Scientist: A lone tryptophan sits among leucines and alanines at this site on the regulatory protein RecX, with charged residues around them. We start with a 64-residue minibinder.

Target sequence: MAGLPPTAGAPTAADALPDDRLRRLKARALSLLARREHSPEEMRQKLRASLRRGSRPELQDAEETAAAQALIEPLIAWLEGLDLLNARRFVEGRIQARSGRHGSPRIRQELARHGLAPDEDQAALLRAADRGHAQALWLRRYGEVSSDPGERARQMRFLAGRGFPPEVVRAVVNGRGDSDND

Starting binder: MEIDFENLDKEEYEKIAEFFEKMLEAIEERLENGKDPKVDKDAKRQLLIAMLMFEAAYEEYKDQ

Structure prediction before any mutation:
């Protein structure tokens, strides 16, 4: 039975040839994409995090760090060229996944964390749909306008928690038009 | 039966690679027809990811 090789002196990320580092980053990126779509910014962040875990900060050479970081943008471009990353497709998919359950301000804020935004037509459609979506959620959960201020406050917190604009939340909870109890 | 990529010989690798290439060609033909472009583009992306992961696993095995 052959003995196991010593584990002392195992190669580190700093000792790897540039080809080996690129290969590892590619494998990581593909593994992530196999699970779900990613935005280009989300992929950058995860690849940067992968490089930090593979290095010891106290021993890290600044030139080796810069060399490894320089691999990320070419890899992102390569994935984009294969259409495996696509910012517009990510925006469209996120809107589809969130629309009807969250208000347009929340959806825009979520996209902004990826450095993205709906275009003007998408933003206008999202805003126009806020009232109807909030109304549908409200009808499913509550169904009737309440004259009790405590209940209205709870209903407003529910819709606000879904990220609907304050004016939409007030209109839905108070019923059609201005308050009937005034 | 389980498939062990680490023990895949060259002939088996080439057959699987040919299978991926034929599937990509079929999807490309469908895309030129334009009937279901969103579905076909999604299928192409998923197939390409699988093909690239398969190639990476084989390269890792060969470098051992």
């Amino acid at each position: 039975m052959a003995g196991l090789p010593p584990t002392a002196g195992a190669p580190t990320a700093a000792d790897a040839l540039p080809d080996d580092r690129l290969r590892r980053l590619k494998a990581r990126a593909l593994s992530l994409l196999a699970r779900r779509e990613h935005s280009p910014e989300e992929m950058r962040q995860k690849l940067r995090a992968s490089l930090r875990r593979g290095s010891r900060p106290e021993l890290q050479d600044a030139e080796e760090t810069a060399a490894a970081q320089a691999l990320i943008e070419p890899l992102i471009a390569w994935l984009e060229g294969l259409d495996l990353l696509n910012a517009r497709r990510f925006v469209e998919g996120r809107i589809q996944a969130r629309s009807g359950r969250h208000g347009s301000p929340r959806i825009r804020q979520e996209l902004a964390r990826h450095g993205l935004a709906p275009d003007e037509d998408q933003a206008a459609l999202l805003r126009a749909a806020d009232r109807g979506h909030a109304q549908a959620l409200w009808l499913r959960r509550y169904g009737e306008v309440s004259s009790d201020p405590g209940e209205r406050a709870r209903q407003m917190r529910f819709l606000a928690g879904r990220g609907f604009p304050p004016e939409v939340v007030r209109a839905v909870v108070n019923g059609r038009g201005d308050s009937d109890n005034d | 039966m389980e498939i062990d990529f680490e023990n895949l010989d060259k002939e088996e690798y080439e057959k699987i690679a040919e299978f991926f290439e034929k599937m990509l060609e079929a999807i490309e033909e469908r895309l030129e027809n334009g009937k279901d472009p969103k579905v076909d583009k999604d299928a192409k992306r998923q197939l390409l990811i699988a093909m690239l992961m398969f190639e990476a696993a084989y390269e890792e095995y060969k470098d051992q």

Where do they meet?

Colleague: The binder's second helix lies across the target's Trp78, Leu30, Leu33, Ala34, Leu82 and Leu84, with salt bridges to the target's Asp83 and Arg23. Every structure here is a prediction, and every effect comes from comparing modelled interfaces, with nothing measured.

Scientist: Take R45H+I49G+L52F, in that helix. The binder's Arg45 pairs with Asp83, Ile49 touches Leu33, Ala34 and Leu84, and Leu52 rests on Leu30 and Trp78. If I drop this variant, do I miss a better binder?

Colleague: No, drop it; predicted binding declines sharply, and no reliable pose emerges. Glycine removes a hydrophobic side chain and tends to loosen helices, but any of these changes could contribute.

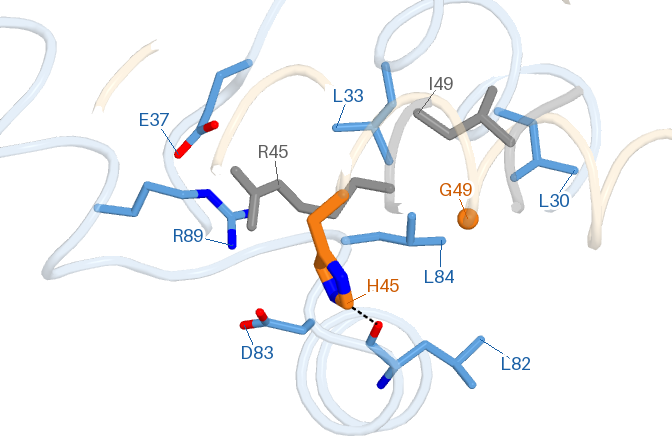
R45H and I49G near the target's Leu33, Asp83 and Leu84, with old side chains gray, new ones orange and target residues blue. These views use one predicted model apiece and draw its polar contacts as dashes; the text goes by what most predictions agree on, which may be fewer bonds.

Scientist: In Q46M+M53Q, the binder's Gln46 has no stable contact, while Met53 touches Leu30 and Ala34. Is this a poorer binder than the starting design?

Colleague: No, it is predicted to be about equivalent, so the start remains the current lead. Gln53 keeps Leu30 and Met46 picks up Ala34, perhaps trading one contact for another.

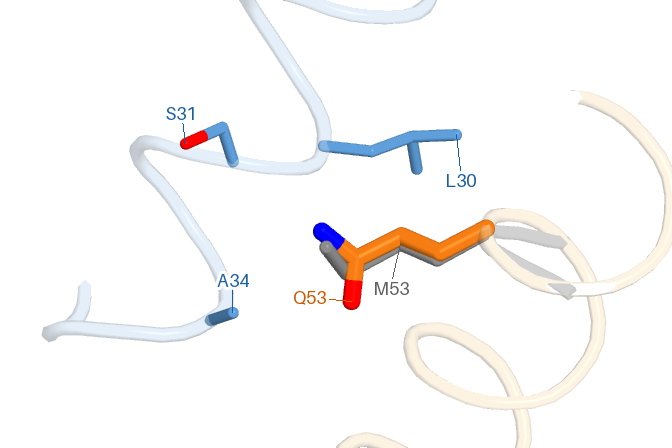
M53Q beside the target's Leu30, Ser31 and Ala34.

Scientist: True or false: L52A+M53Q, changing both binder residues that touch Leu30, would favor binding.

Colleague: False; it is expected to strongly disfavor binding, with no dependable placement. Since M53Q was tolerated alongside Q46M, suspicion falls on L52A. Alanine is probably too short to cover Leu30 and Trp78.

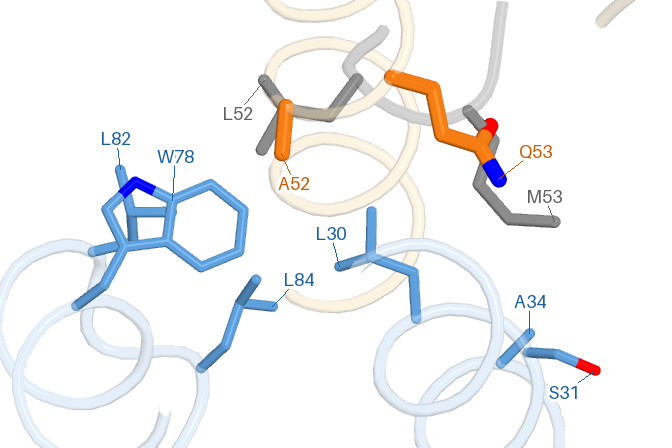
L52A and M53Q with the target's Leu30, Ala34 and Trp78.

Scientist: Suppose someone swapped in L8P+A56L. Neither the binder's Leu8, in a loop, nor Ala56, in the second helix, holds a target contact. Would that be an upgrade?

Colleague: Yes, a predicted upgrade, and it becomes the current lead. Leu56 reaches the target's Lys26 and Ala27; Ile49 gains Leu30, while Met53 loses Ala34. Pro8 makes no contact, so leucine extending the hydrophobic face is the likelier cause, though it isn't isolated.

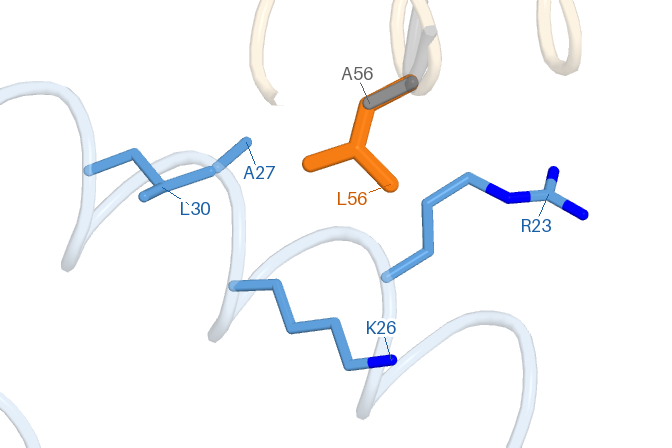
A56L near the target's Lys26 and Ala27, with the old binder laid onto the new pose.

Scientist: R45S+L48D+I49M+L52F alters the binder's contacts with Asp83, Leu30 and Trp78, plus Leu48, which lies against Leu82 and Leu84. Would I miss a better binder by skipping it?

Colleague: No, modelled binding falls steeply, and the pose is uncertain. Aspartate puts a negative charge beside leucines and the target's Asp83, which may be costly, but the causes can't be separated.

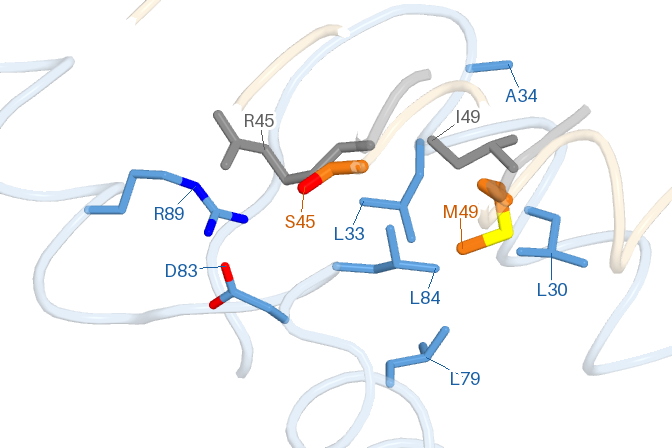
I49M and R45S near the target's Leu33, Asp83 and Leu84, with the variant laid onto the earlier pose.

Scientist: With K38V+R45L+L52N, the binder replaces Lys38, which grazes the target's Gln96, Arg45 at Asp83, and Leu52 at Trp78. Is it a poorer binder than the current lead?

Colleague: Yes, far poorer in prediction, with no convincing complex. Asparagine's amide would find few hydrogen-bond partners on that greasy patch, and losing arginine may add to the damage.

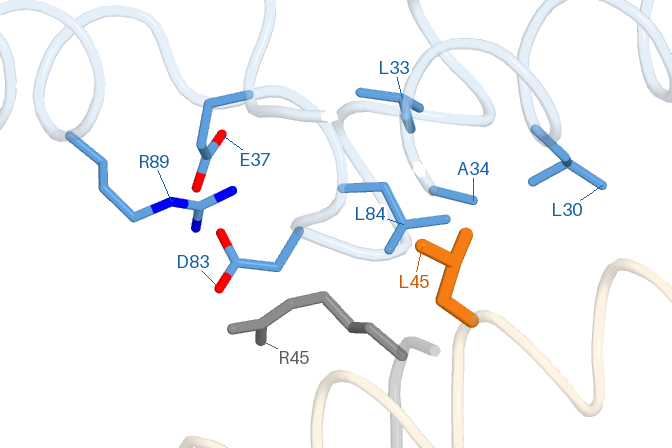
R45L with the target's Glu37, Asp83, Leu84 and Arg89.

Scientist: Consider L56F+K62N+D63Y. The binder's Leu56 meets Lys26 and Ala27, Lys62 has no steady partner, and Asp63 pairs with Arg23. True or false: this would favor binding.

Colleague: False; computed binding weakens. Phe56 keeps Lys26 and exchanges Ala27 for Leu30, while Asn62 and Tyr63 hold no contact. The lost salt bridge is a plausible cause, though the ring may also fit less well.

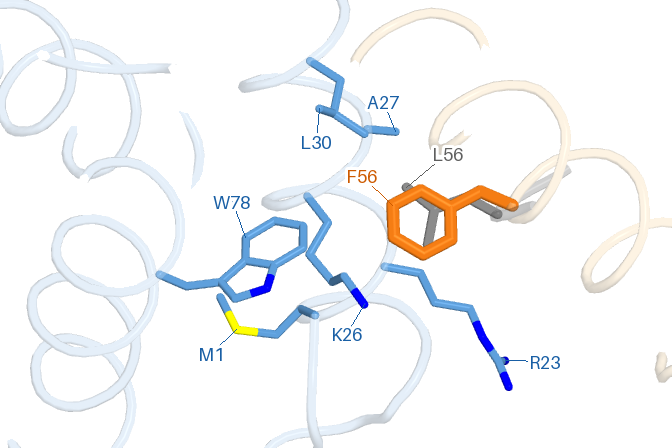
L56F among the target's Lys26, Ala27 and Leu30.

Scientist: Would K10L+R45L+L56V+E60Q be an upgrade? The binder's Lys10, in the first helix, has no target contact and Glu60 only brushes Arg23; Arg45 meets Asp83, and Leu56 meets Lys26 and Ala27.

Colleague: No, a large predicted downgrade, without a trustworthy pose. Valine is shorter than leucine and less suited to helices, so both ends of the contact face may suffer together.

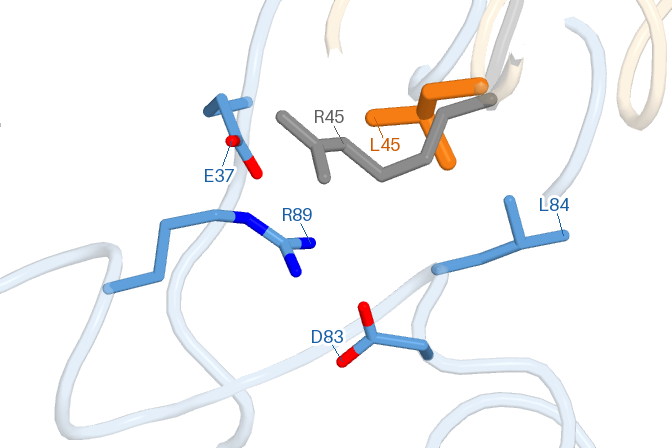
R45L near the target's Asp83, Leu84 and Arg89, with the variant laid onto the earlier pose.

Scientist: I'm tempted to drop L48M+L52A+L56F+E59W. It replaces the binder's leucines facing Leu82, Trp78 and Lys26, and Glu59, which skims Arg23. Would I miss a better binder?

Colleague: No, expected binding drops heavily, and the binder has no clear placement. As with the earlier L52A variant, a gap over Trp78 may be responsible; extra bulk elsewhere doesn't rescue it.

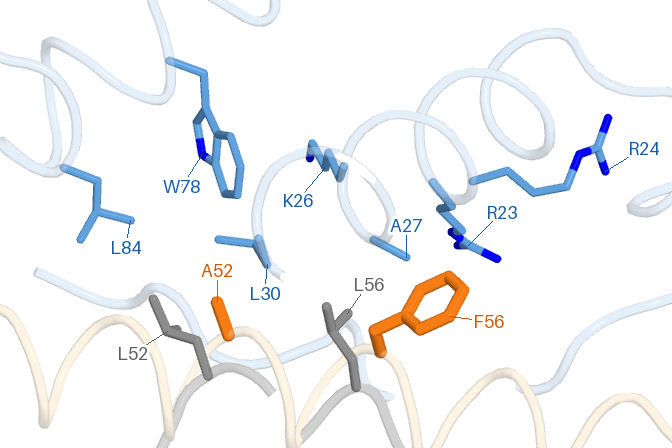
L56F and L52A with the target's Lys26, Ala27, Leu30 and Trp78.

Scientist: In the current lead, the binder's Met53 touches Leu30 and Ser31, and Glu60 is just within reach of Arg23. Is M53Q+E60A a poorer binder?

Colleague: No, the predictions are about equal, and the lead stays. Gln53 keeps Leu30, and Ala60 still grazes Arg23. The pose shifts, taking the binder's Arg45 from Asp83, Leu84 and Arg89 to the target's Glu37. Its original salt bridge therefore seems dispensable.

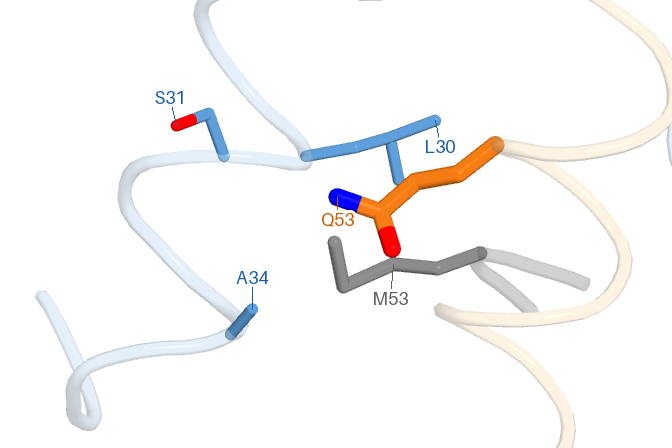
M53Q next to the target's Leu30, Ser31 and Ala34.

Scientist: L48M+L52K+E59P+D63K changes the binder's leucines on Leu82 and Trp78, and two acidic residues near Arg23. True or false: it would favor binding.

Colleague: False; it is predicted to disfavor binding. Met48 keeps only Leu84, Lys52 lies on Leu30, Trp78 and Leu82, and Pro59 touches Arg23, but Lys63 loses the salt bridge. The binder's Arg45 again moves to Glu37, and Gln46 hydrogen-bonds to Ala34's backbone. Lysine's carbon chain may partly imitate leucine, while the reversed charge and a helix-disrupting proline probably hurt.

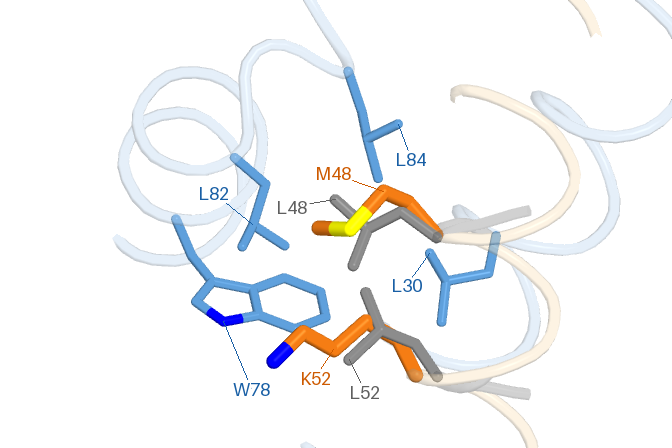
L52K and L48M with the target's Leu30, Trp78, Leu82 and Leu84.

Scientist: Suppose someone swapped in R45A+L52F, replacing the binder's arginine on Asp83, Leu84 and Arg89 and its leucine on Leu30 and Trp78. An upgrade?

Colleague: No, a severe downgrade in the model. The pose moves, and Ala45 hardly reaches Leu84. Phe52 touches Leu30, Trp78 and Leu82, so an added contact is no guarantee. The ring may displace the helix, or the missing arginine may dominate.

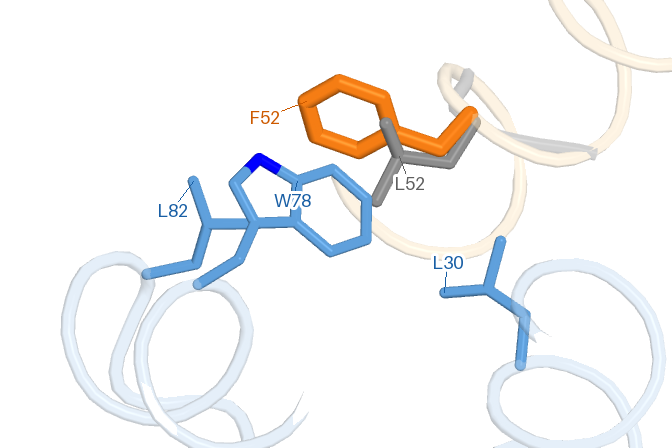
L52F with the target's Leu30, Trp78 and Leu82, the old binder laid onto the new pose.

Scientist: K10H+R45L changes the same arginine along with the binder's noncontacting Lys10. Would dropping it mean missing a better binder?

Colleague: No, predicted binding declines. His10 makes no contact, which points toward R45L. Leu45 retains only Leu84, and the binder's Lys41 takes over the Asp83 bridge, close to the target's positive Arg89. That doesn't compensate, suggesting arginine's reach and polar tip matter beyond one charge pair.

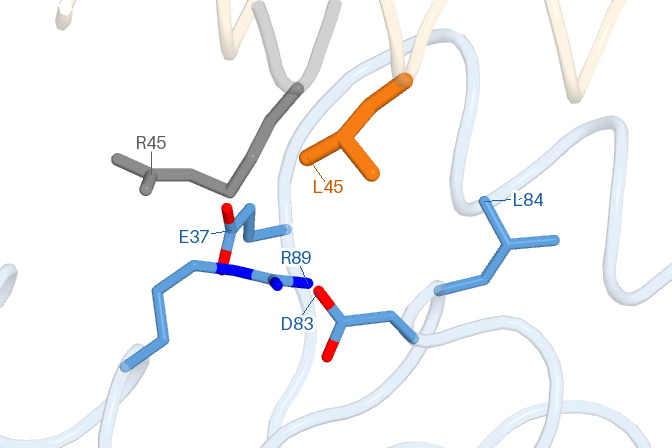
R45L beside the target's Asp83, Leu84 and Arg89.

Scientist: For N33A+Q46M+M53Q+F54N, the binder's Asn33 and Phe54 lack target contacts, Gln46 brushes the target's Leu33 and Ala34, and Met53 touches Leu30 and Ser31. Is it poorer than the current lead?

Colleague: No, it is predicted to bind better, and becomes the current lead. Met46 settles on Ala34 and Gln53 keeps Leu30, although the binder's Asp63 now nears the target's like-charged Asp20. Q46M+M53Q made little difference on the starting design, and the binder's Ala33 and Asn54 make no contact, so the contacts leave this gain unexplained.

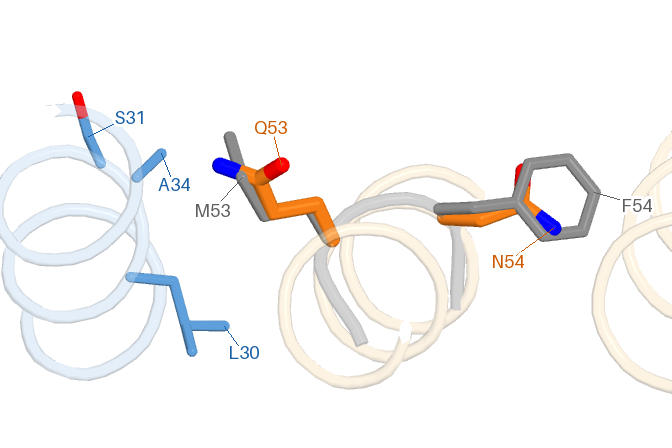
M53Q and F54N with the target's Leu30, Ser31 and Ala34.

Scientist: R45I+L52V+Q53K+E60K replaces binder residues at Asp83, Trp78, Leu30 and Arg23, respectively. True or false: this would favor binding.

Colleague: False; modelled binding is much weaker, with no credible pose. Isoleucine and valine branch near the backbone and shorten the reach, while the lysines may be repelled by the target's Arg23 and Lys26.

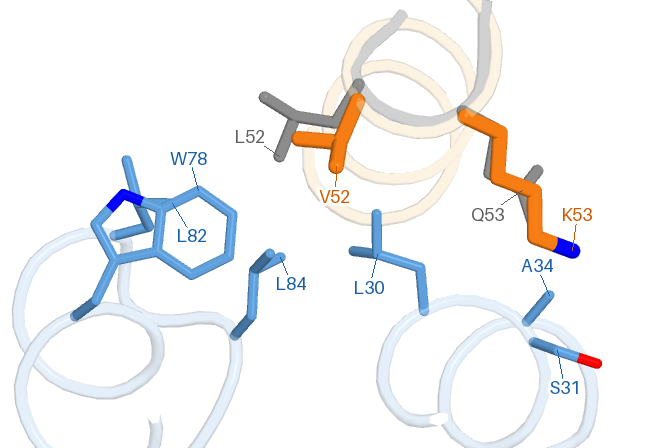
L52V and Q53K near the target's Leu30 and Trp78, with the variant laid onto the earlier pose.

Scientist: Suppose someone swapped in L47T+L48T+E60A. The binder's Leu47 has no steady contact, Leu48 touches Leu82 and Leu84, and Glu60 skims Arg23. Would that be an upgrade?

Colleague: Yes, a predicted upgrade, making it the current lead. Thr48 keeps only Leu84, Thr47 makes no contact, and Ala60 still skims Arg23. The binder's Asp63 no longer sits near Asp20, which may ease repulsion, but no single change can be credited.

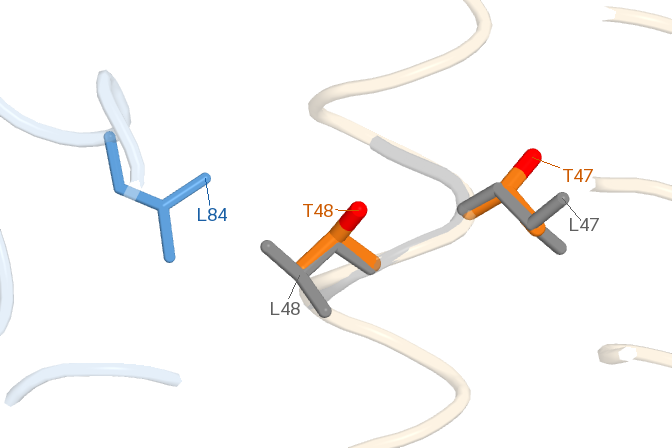
L48T and L47T with the target's Leu84, the old binder laid onto the new pose.

Scientist: Which design is best overall?

Colleague: That one, carrying L8P+A56L, N33A+Q46M+M53Q+F54N and L47T+L48T+E60A. It is predicted to bind far better than the start, with a confidently modelled interface.

Final binder: MEIDFENPDKEEYEKIAEFFEKMLEAIEERLEAGKDPKVDKDAKRMTTIAMLQNELAYEAYKDQ

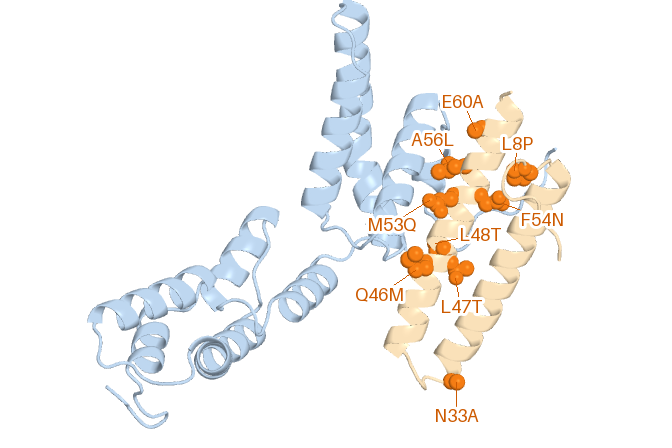
The final complex, with the target pale blue, the binder pale orange and side chains that differ from the start as orange spheres.

Scientist: So what does this target want from a binder?

Colleague: The predictions favor a helix with a continuous aliphatic face: Ile49 on the target's Leu30, Leu33, Ala34 and Leu84, Leu52 on Leu30 and Trp78, and Leu56 on Arg23, Lys26 and Ala27. At one end they favor the binder's Arg45, which finishes against Leu84 and Arg89 without its Asp83 bridge. At the other they favor an acidic residue, Asp63, paired with the target's Arg23.

The binder's flanking positions are more forgiving, accepting methionine at 46, threonine at 48, glutamine at 53 and alanine at 60. The predictions argue against shrinking Leu52, making it polar or aromatic, or replacing Arg45, Ile49 or Asp63. Every variant that did so fared worse, though always with other changes present.